Scientist: The target is a rhodanese domain-containing protein from Mucorales, and the binder is an 82-residue helical minibinder. These are the sequences.
Target: MSKFFASAQRFSRHIQVQRHLAQRLTLSSPSITTTAASWAAPRRAYSTEPSSSVVNFKDIQAIIKNKNKNCHLIDVREKTELMQGFIPTAENVPLSQFGKAWSLSADDFEAEFGFPKPDQNDTMVVYCQAGIRSAKAAGFLSQLGYEKIQNYQGSWADYAAKTKSP
Starting binder: SEEEREELRREAKAFAKDMNLYDEFLSAKKFLDENEDLLSDEQIYSNIQIMFEVFVSTAKEYFEEETAEDMFLALLEVLAEQ

Folding the sequences together gives this model.
């Protein structure tokens, strides 16, 4: 039994419990929001960030222009998604292969993915389609000891919108 | 009923495919399975929570929120069997 199966069952139970609680609260009391204000709209600018940070379209354009060998733009979409287009200079390491990819030796990594394995001191900029997979990729890389991780949260959707012909 | 549940699984899978979410969720599920020794239980659970948020935010445009949630739970059963 995989951990995914166990977590899926836990998540399903959580949803059912939340519904039963909501039904009882609706019958006996008004809505109660204990932490809604603290969760409603956290501003990114005030937080002391972990090792990852968010970059925007202009930052991506600067990365492409600089061609800095110590800065790696990583597309974590599946290979077939690259047919929609991809950001210039980006290398593809699909999120589905992250566990294998980052555990490979430098030689095996390069043989598998076609580019040198980034050093842990290098800057890594990750993106996907809409920023969800790349946020997970950033967390994974942080746990492996990569210290300079940036997430292009708008990802391919934002890049494509801003580079399609005016 | 069991028959109604199976139909919900089929509908949830078909909807996810039409919205280009199914292949992404399946890829994420396979990533989690292949890396379960490197991931904590909470990290795996968090990935499921994110799949939920993406799915329901999309499905709410077409279905009531509770129906969208039920569709995700059915889809989760489909993914877990892969």
């Amino acid at each position: 039994m995989s951990k995914f199966f166990a977590s899926a069952q836990r998540f399903s139970r959580h949803i059912q419990v939340q519904r039963h609680l909501a039904q009882r609260l609706t019958l006996s009391s008004p809505s109660i929001t204990t932490t809604a204000a603290s969760w409603a709209a956290p501003r990114r600018a005030y937080s002391t960030e972990p090792s990852s940070s968010v970059v925007n379209f202009k930052d991506i354009q600067a990365i492409i222009k600089n061609k800095n060998k110590n800065c790696h733009l990583i597309d974590v979409r599946e290979k077939t998604e690259l047919m929609q287009g991809f950001i210039p200079t980006a290398e593809n390491v699909p999120l589905s292969q992250f566990g294998k990819a980052w555990s490979l030796s430098a030689d095996d990594f390069e043989a598998e993915f076609g580019f040198p394995k980034p050093d842990q001191n290098d800057t890594m900029v990750v993106y996907c389609q809409a920023g969800i997979r790349s946020a997970k990729a950033a967390g994974f890389l942080s746990q492996l000891g990569y210290e300079k991780i940036q997430n292009y949260q708008g990802s391919w959707a934002d890049y494509a919108a801003k580079t399609k012909s005016p | 009923s069991e028959e109604e549940r199976e139909e919900l699984r089929r509908e949830a899978k078909a909807f996810a495919k039409d919205m280009n979410l199914y292949d992404e969720f399946l890829s994420a599920k396979k990533f989690l399975d292949e890396n379960e020794d490197l991931l904590s239980d909470e990290q795996i659970y968090s990935n499921i929570q994110i799949m939920f948020e993406v799915f329901v935010s999309t499905a709410k445009e077409y279905f009531e929120e509770e129906t969208a949630e039920d569709m995700f739970l059915a889809l989760l059963e489909v993914l877990a069997e892969q």
How does the starting design sit?

Colleague: Its second, third and fourth helices cover two patches. One is the target's N-terminal helix, where the binder's Ile48, Leu73 and Leu76 rest among target Phe4, Ala8, Phe11 and Ile15. The other runs from target Ile132 to Phe140, where binder Phe31 meets Phe98 and Phe140. Charges ring the edge: binder Glu24 pairs with target Arg133, Asp41 with Lys3, Glu42 with Arg10, and Glu66, Glu69 and Asp70 with Arg19. All of this is computed: a structure prediction model supplies the poses, and its interface confidence ranks the designs. Nothing here comes from a lab measurement.

Scientist: Round 1 is Asp33Ile+Glu36Pro+Asp41Tyr+Leu73Lys. Asp33 grazes target Ser2 and Phe4, Glu36 hydrogen-bonds Lys3 through both backbone and side chain, Asp41 pairs with Lys3, and Leu73 lies against Phe11, Ser12 and Ile15. What happens?

Colleague: The set is predicted to weaken binding by a large margin, so the start remains the running best. The model can't place the variant reliably, which leaves no new contacts to read. One likely factor is Lys73, which brings a charge to a largely greasy spot.

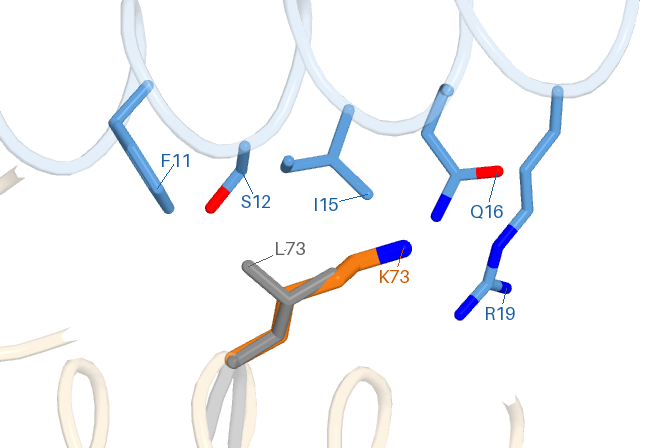
Leu73Lys laid onto the earlier design's pose, near target Phe11, Ser12 and Ile15; old side chain gray, new one orange, target residues blue. Throughout, dashed lines are the polar contacts of just the one model drawn; some don't hold up in repeat predictions, and the text doesn't count them.

Scientist: Round 2 is Lys29Arg+Glu42Leu+Tyr45Phe+Leu76Val. Lys29 touches target Phe4, Glu42 pairs with Arg10, Tyr45 covers Arg10 and Phe11, and Leu76 sits among Phe4, Ala8 and Phe11. Does the set help?

Colleague: It is predicted to weaken binding, plainly though not drastically, and the running best stands. Again the pose is too uncertain to interpret. Leu42 has no charge to offer Arg10, which may contribute.

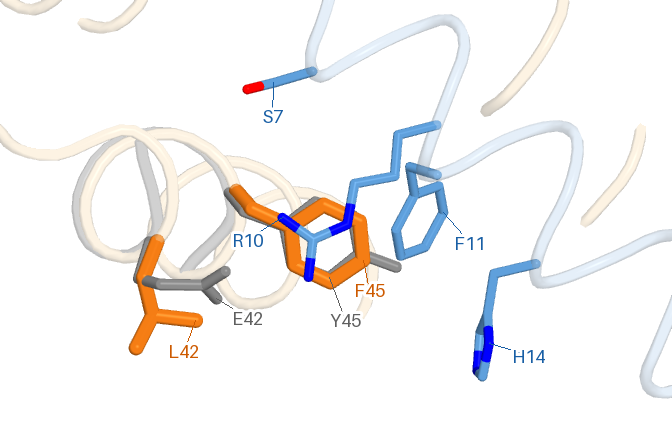
Tyr45Phe and Glu42Leu laid onto the earlier design's pose, near target Arg10 and Phe11.

Scientist: Round 3 is Asp33His+Leu39Tyr+Leu73Met+Ala80Phe. Leu39 touches target Phe140, Ala80 nestles against Phe4 and Phe5, and Asp33 and Leu73 are as before. Which way does it go?

Colleague: Down: this combination is predicted to weaken binding, and it isn't carried forward. No trustworthy pose comes with it. Phe80 is far bulkier than alanine and could crowd its neighbours, but that is a guess.

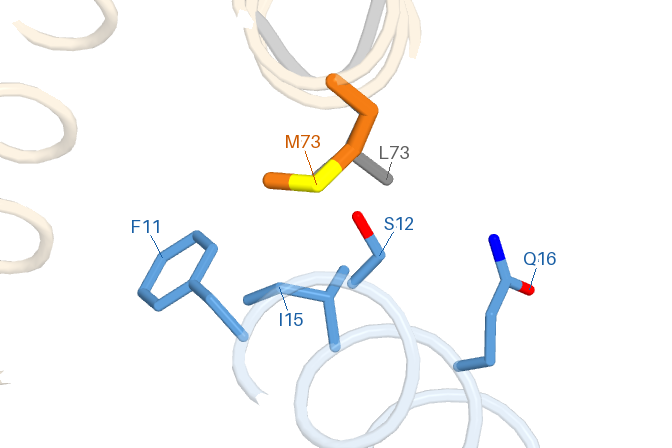
Leu73Met laid onto the earlier design's pose, near target Phe11, Ser12 and Ile15.

Scientist: Round 4 is Leu39Val+Ile48Asn+Leu73Ile. Ile48 is surrounded by target Phe4, Ser7, Ala8 and Phe11; Leu39 still meets Phe140, and Leu73 still meets Phe11, Ser12 and Ile15. And the prediction?

Colleague: The trio is predicted to weaken binding, so the starting design holds its place. The variant's contacts can't be read with confidence. Asn48 probably matters, since it puts a polar group among mostly greasy neighbours.

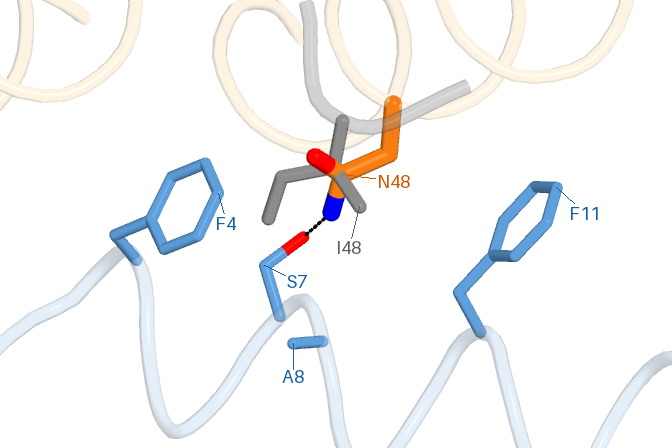
Ile48Asn, near target Phe4, Ser7, Ala8 and Phe11.

Scientist: Round 5 is Ser27Asp+Glu36Asp+Tyr45Ser+Phe52Met. Ser27 has no steady contact, Glu36 holds Lys3, Tyr45 covers Arg10 and Phe11, and Phe52 lies against Phe11 and Ile15. Better or worse?

Colleague: Worse: the model expects weaker binding, and the running best is unchanged. The new pose is unreliable here too. Ser45 is small and has no ring to cover Arg10 and Phe11, a plausible part of the loss.

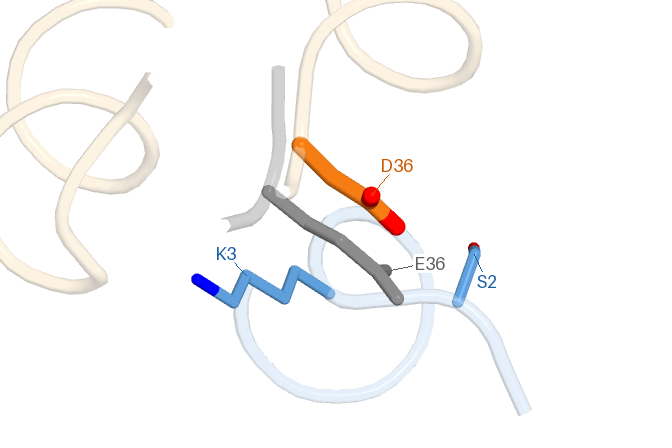
Glu36Asp, near target Ser2 and Lys3.

Scientist: Round 6 is Leu32Glu+Ile50Glu+Ala80Val. Leu32 touches target Phe4, Ile50 touches Ile132, and Ala80 sits against Phe4 and Phe5. What does the model say?

Colleague: This substitution set is predicted to strengthen binding by a large margin and becomes the running best. The pose shifts. Glu32 now pairs with target Lys136, Glu50 only skims Ile132 and Ala135, and Val80 keeps both phenylalanines. Elsewhere, binder Asn20 reaches Gln129 and Glu24 hydrogen-bonds the backbone of Ala130 and Arg133, while Leu76 loses Phe4. The new opposite-charge pair at Lys136 may help, but the three changes can't be separated.

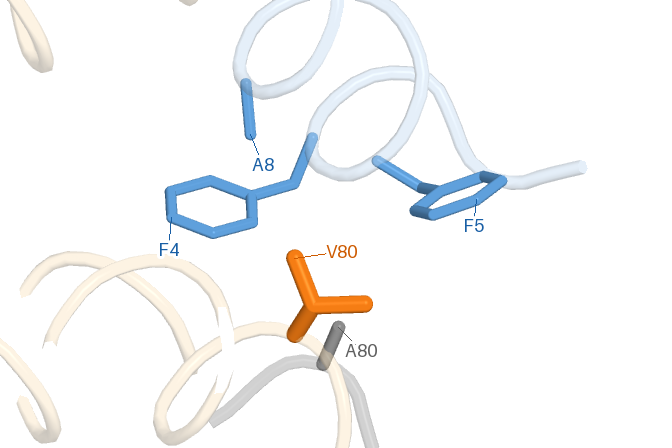
Ala80Val, near target Phe4, Phe5 and Ala8.

Scientist: Round 7 starts from that design: Ala28Thr+Glu32Leu+Phe52Tyr+Glu66Ala. Ala28 touches target Ile132 and Arg133, Glu32 pairs with Lys136, Phe52 rests on Phe11 and Ile15, and Glu66 holds Arg19 by charge and a backbone hydrogen bond. Does it gain?

Colleague: No, it is predicted to weaken binding by a large margin, and the round 6 design stays. Leu32 swings back to Phe4, Thr28 touches Lys136, Tyr52 keeps its old contacts, and Ala66 retains only the backbone bond. Glu50 picks up Lys136, but Asn20 loses Gln129. Losing the charges at 32 and 66 is a reasonable suspect.

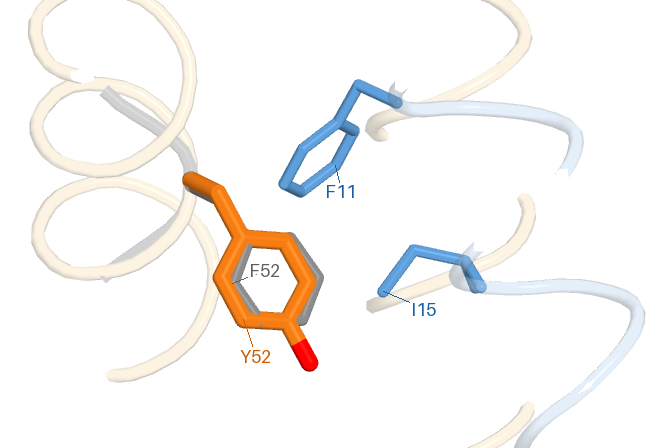
Phe52Tyr, with the old binder laid onto the new pose, near target Phe11 and Ile15.

Scientist: Round 8 is Glu36Gly+Leu38Val+Leu73His. Glu36 grips Lys3, Leu38 brushes Gln143, and Leu73 lies against Phe11, Ser12 and Ile15. How does it fare?

Colleague: The model predicts much weaker binding, leaving the running best in place. His73 keeps its neighbours and even adds a hydrogen bond to Ser12, and Val38 only grazes Ala161. Gly36 has no steady contact, and the shifted pose costs Asn20 and Glu24 some of theirs. With no side chain, glycine can't replace Glu36's hold on Lys3, which may be part of the story.

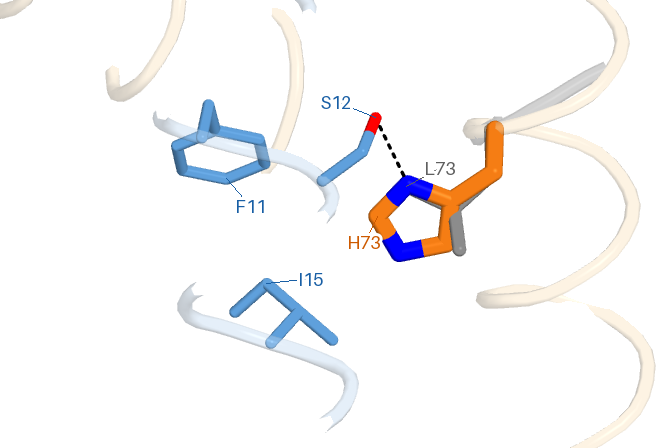
Leu73His, with the old binder laid onto the new pose, near target Phe11, Ser12 and Ile15.

Scientist: Round 9 is Ala28Asn+Glu36Arg+Glu69Arg+Leu76Tyr. Ala28 touches Ile132 and Arg133, Glu36 holds Lys3, Glu69 pairs with Arg19, and Leu76 now meets Ala8. What is the outcome?

Colleague: A large predicted weakening, so nothing is carried forward. The model settles on no dependable pose. Arg36 and Arg69 would each bring positive charge towards a positive target residue, Lys3 and Arg19, and repulsion is the likeliest cost.

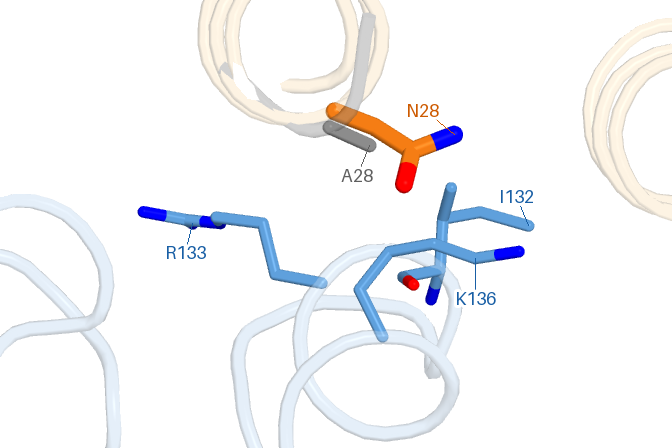
Ala28Asn laid onto the earlier design's pose, near target Ile132, Arg133 and Lys136.

Scientist: Round 10 is Asn47Asp+Phe52Leu+Glu53Gln+Glu69Leu. Asn47 touches Lys136, Phe52 rests on Phe11 and Ile15, Glu53 has no steady contact, and Glu69 pairs with Arg19. Does giving up that pair hurt?

Colleague: Apparently not in this company: the set is predicted to strengthen binding, a clear gain, and is the new running best. Asp47 adds a charge pair with Lys136. Leu52 meets Phe11 and Ala40, Gln53 touches Ala40 and hydrogen-bonds the backbone of Arg43, and Leu69 lies against Ile15, Arg19 and Trp39. Leucine's greasy side chain plausibly suits Ile15 and Trp39, though no single change can claim the credit.

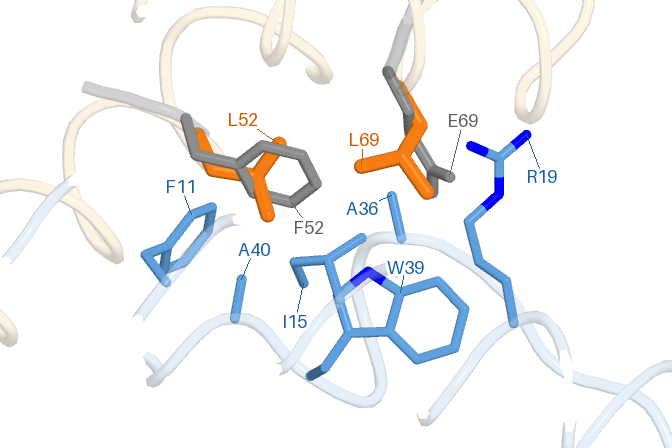
Phe52Leu and Glu69Leu, near target Phe11, Ile15, Arg19, Trp39 and Ala40.

Scientist: Round 11, from the new best, is Phe31Met+Gln43Ile+Asp70Glu+Phe72Asn. Phe31 contacts Leu95, Lys136 and Phe140, Gln43 nothing steady, Asp70 pairs with Arg19, and Phe72 touches Phe11. What now?

Colleague: Binding is predicted to weaken by a large margin, and the round 10 design remains. No reliable pose emerges. Two aromatic rings disappear, at 31 and 72, which may well be costly.

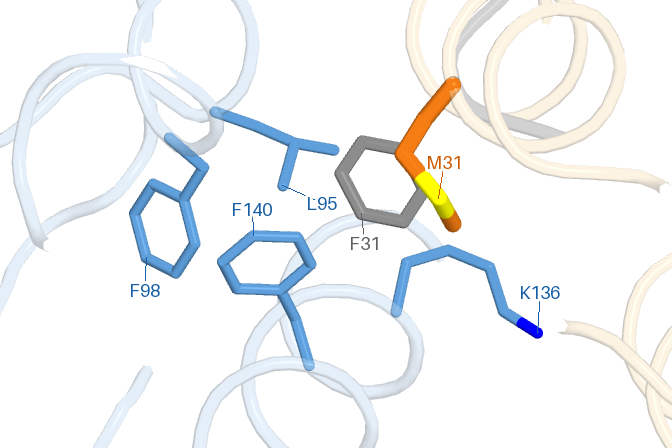
Phe31Met laid onto the earlier design's pose, near target Leu95, Phe98, Lys136 and Phe140.

Scientist: Round 12 is Asn20Phe+Glu36Phe+Leu69Met. Asn20 touches Gln129, Glu36 holds Lys3 and touches Ser2, and Leu69 lies against Ile15, Arg19 and Trp39. Is this an improvement?

Colleague: It isn't; the trio is predicted to weaken binding, and the running best survives. Phe20 adds Gln84 to its contacts and Met69 keeps all of Leu69's. Phe36 retains only the backbone bond to Lys3. Its side chain can't replace glutamate's hydrogen bond, perhaps outweighing the gains.

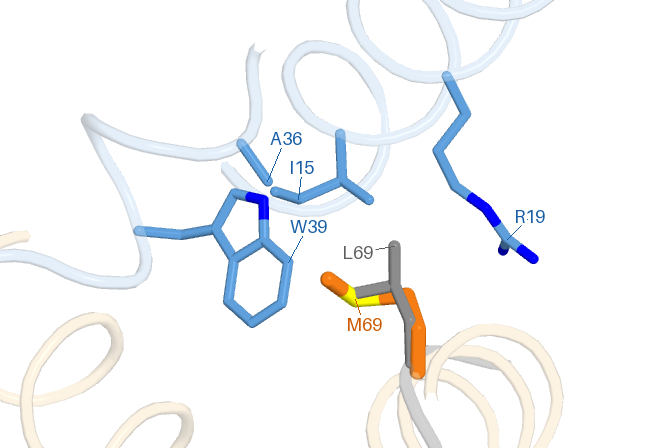
Leu69Met, near target Ile15, Arg19 and Trp39.

Scientist: Round 13 is Glu36Gln+Tyr45Asn+Gln49Lys+Leu73Met. Glu36 holds Lys3, Tyr45 covers Arg10 and Phe11, Gln49 touches Phe11, and Leu73 keeps its usual three neighbours. Where does that land?

Colleague: Well below the running best, which stays: the predicted weakening is large. Gln36 keeps both hydrogen bonds to Lys3, and Met73 keeps every contact. Asn45 hydrogen-bonds Ser7 and Arg10 and touches Trp39, but leaves Phe11, while Lys49 moves to Ala36. The missing ring at 45 is a possible cause; the contacts alone don't account for so big a drop.

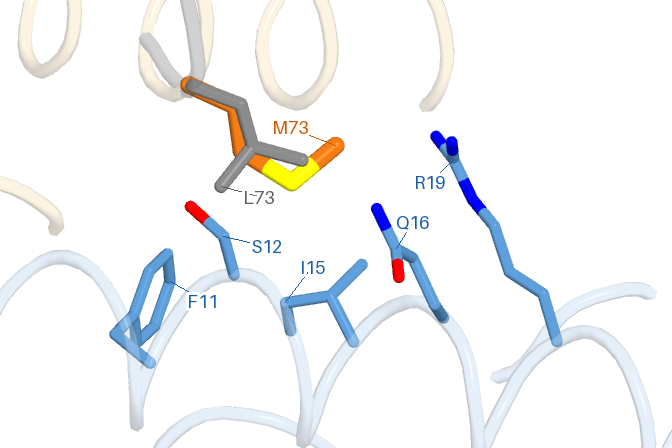
Leu73Met, near target Phe11, Ser12 and Ile15.

Scientist: Round 14 is Asn20Asp+Ser46Ala+Glu65Ser. Asn20 touches Gln129, Ser46 hydrogen-bonds Arg44, and Glu65 touches Thr35 and Ala36 and hydrogen-bonds the backbone of Ala36. Any gain?

Colleague: None. The set is predicted to weaken binding and is dropped. Asp20 still meets Gln129, Ala46 touches nothing steadily, and Ser65 shifts to Trp39. Alanine can't make Ser46's side-chain hydrogen bond, which may explain some of it.

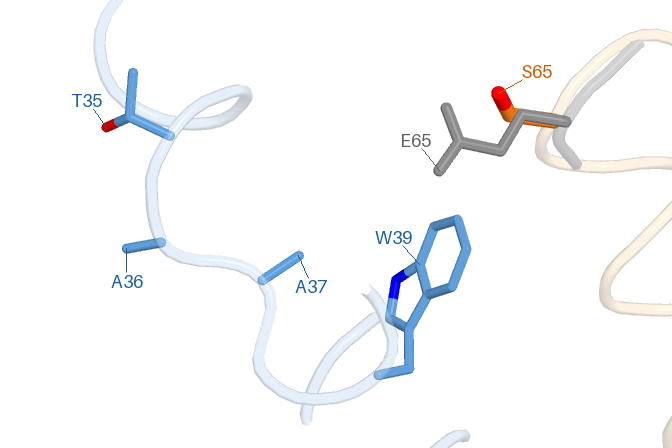
Glu65Ser, near target Thr35, Ala36 and Trp39.

Scientist: Round 15 is Glu24Ile+Asp47Arg+Leu69Glu. Glu24 pairs with Arg133 and hydrogen-bonds the backbone from Gln129 to Arg133, Asp47 pairs with Lys136, and Leu69 lies against Ile15, Arg19 and Trp39. What does the model make of it?

Colleague: It predicts much weaker binding, so the round 10 design still leads. The pose shifts: Ile24 touches Ala135 and Lys136, Arg47 moves to Ala130 and Gln153, and Glu69 regains its pair with Arg19 but loses the greasy contacts. Isoleucine can't supply Glu24's charge or hydrogen bonds, probably a serious loss.

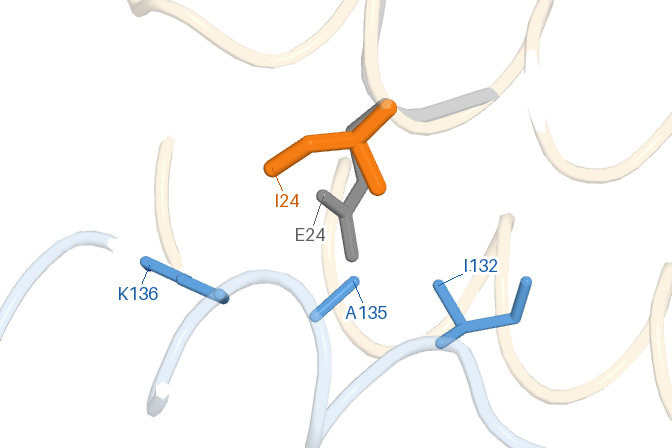
Glu24Ile, with the old binder laid onto the new pose, near target Ile132, Ala135 and Lys136.

Scientist: So which design finishes on top?

Colleague: The round 10 design, predicted to bind far more strongly than the start. It carries Leu32Glu, Asn47Asp, Ile50Glu, Phe52Leu, Glu53Gln, Glu69Leu and Ala80Val.
Final binder: SEEEREELRREAKAFAKDMNLYDEFLSAKKFEDENEDLLSDEQIYSDIQEMLQVFVSTAKEYFEEETALDMFLALLEVLVEQ

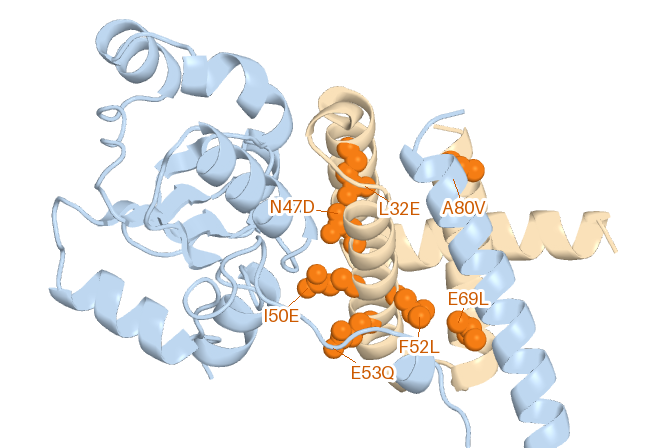
The whole final complex, target pale blue and binder pale orange, with side chains that differ from the start as orange spheres.

Scientist: What does this target want from a binder?

Colleague: The predictions favor acids facing its positive residues: Glu24 at Arg133, Glu32 and Asp47 at Lys136, and Glu36 at Lys3. Every set that replaces Glu36 loses, even with glutamine, though always alongside other changes. Against the N-terminal helix they favor greasy side chains: Ile48, Leu73 and Leu76 around Phe4, Ala8 and Phe11, Leu69 by Ile15 and Trp39, and a small Val80 by Phe4 and Phe5. Tyr45, Phe31 and Phe72 are best left aromatic.

Scientist: And what should be avoided?

Colleague: Positive charge near Lys3, Arg19 or Lys136, polar groups at position 48, and bulk at position 80. These are leanings rather than rules, because every round mixes several substitutions. Position 73 shows the limit: even methionine, which keeps leucine's contacts, appears only in losing sets, and the contacts don't say why.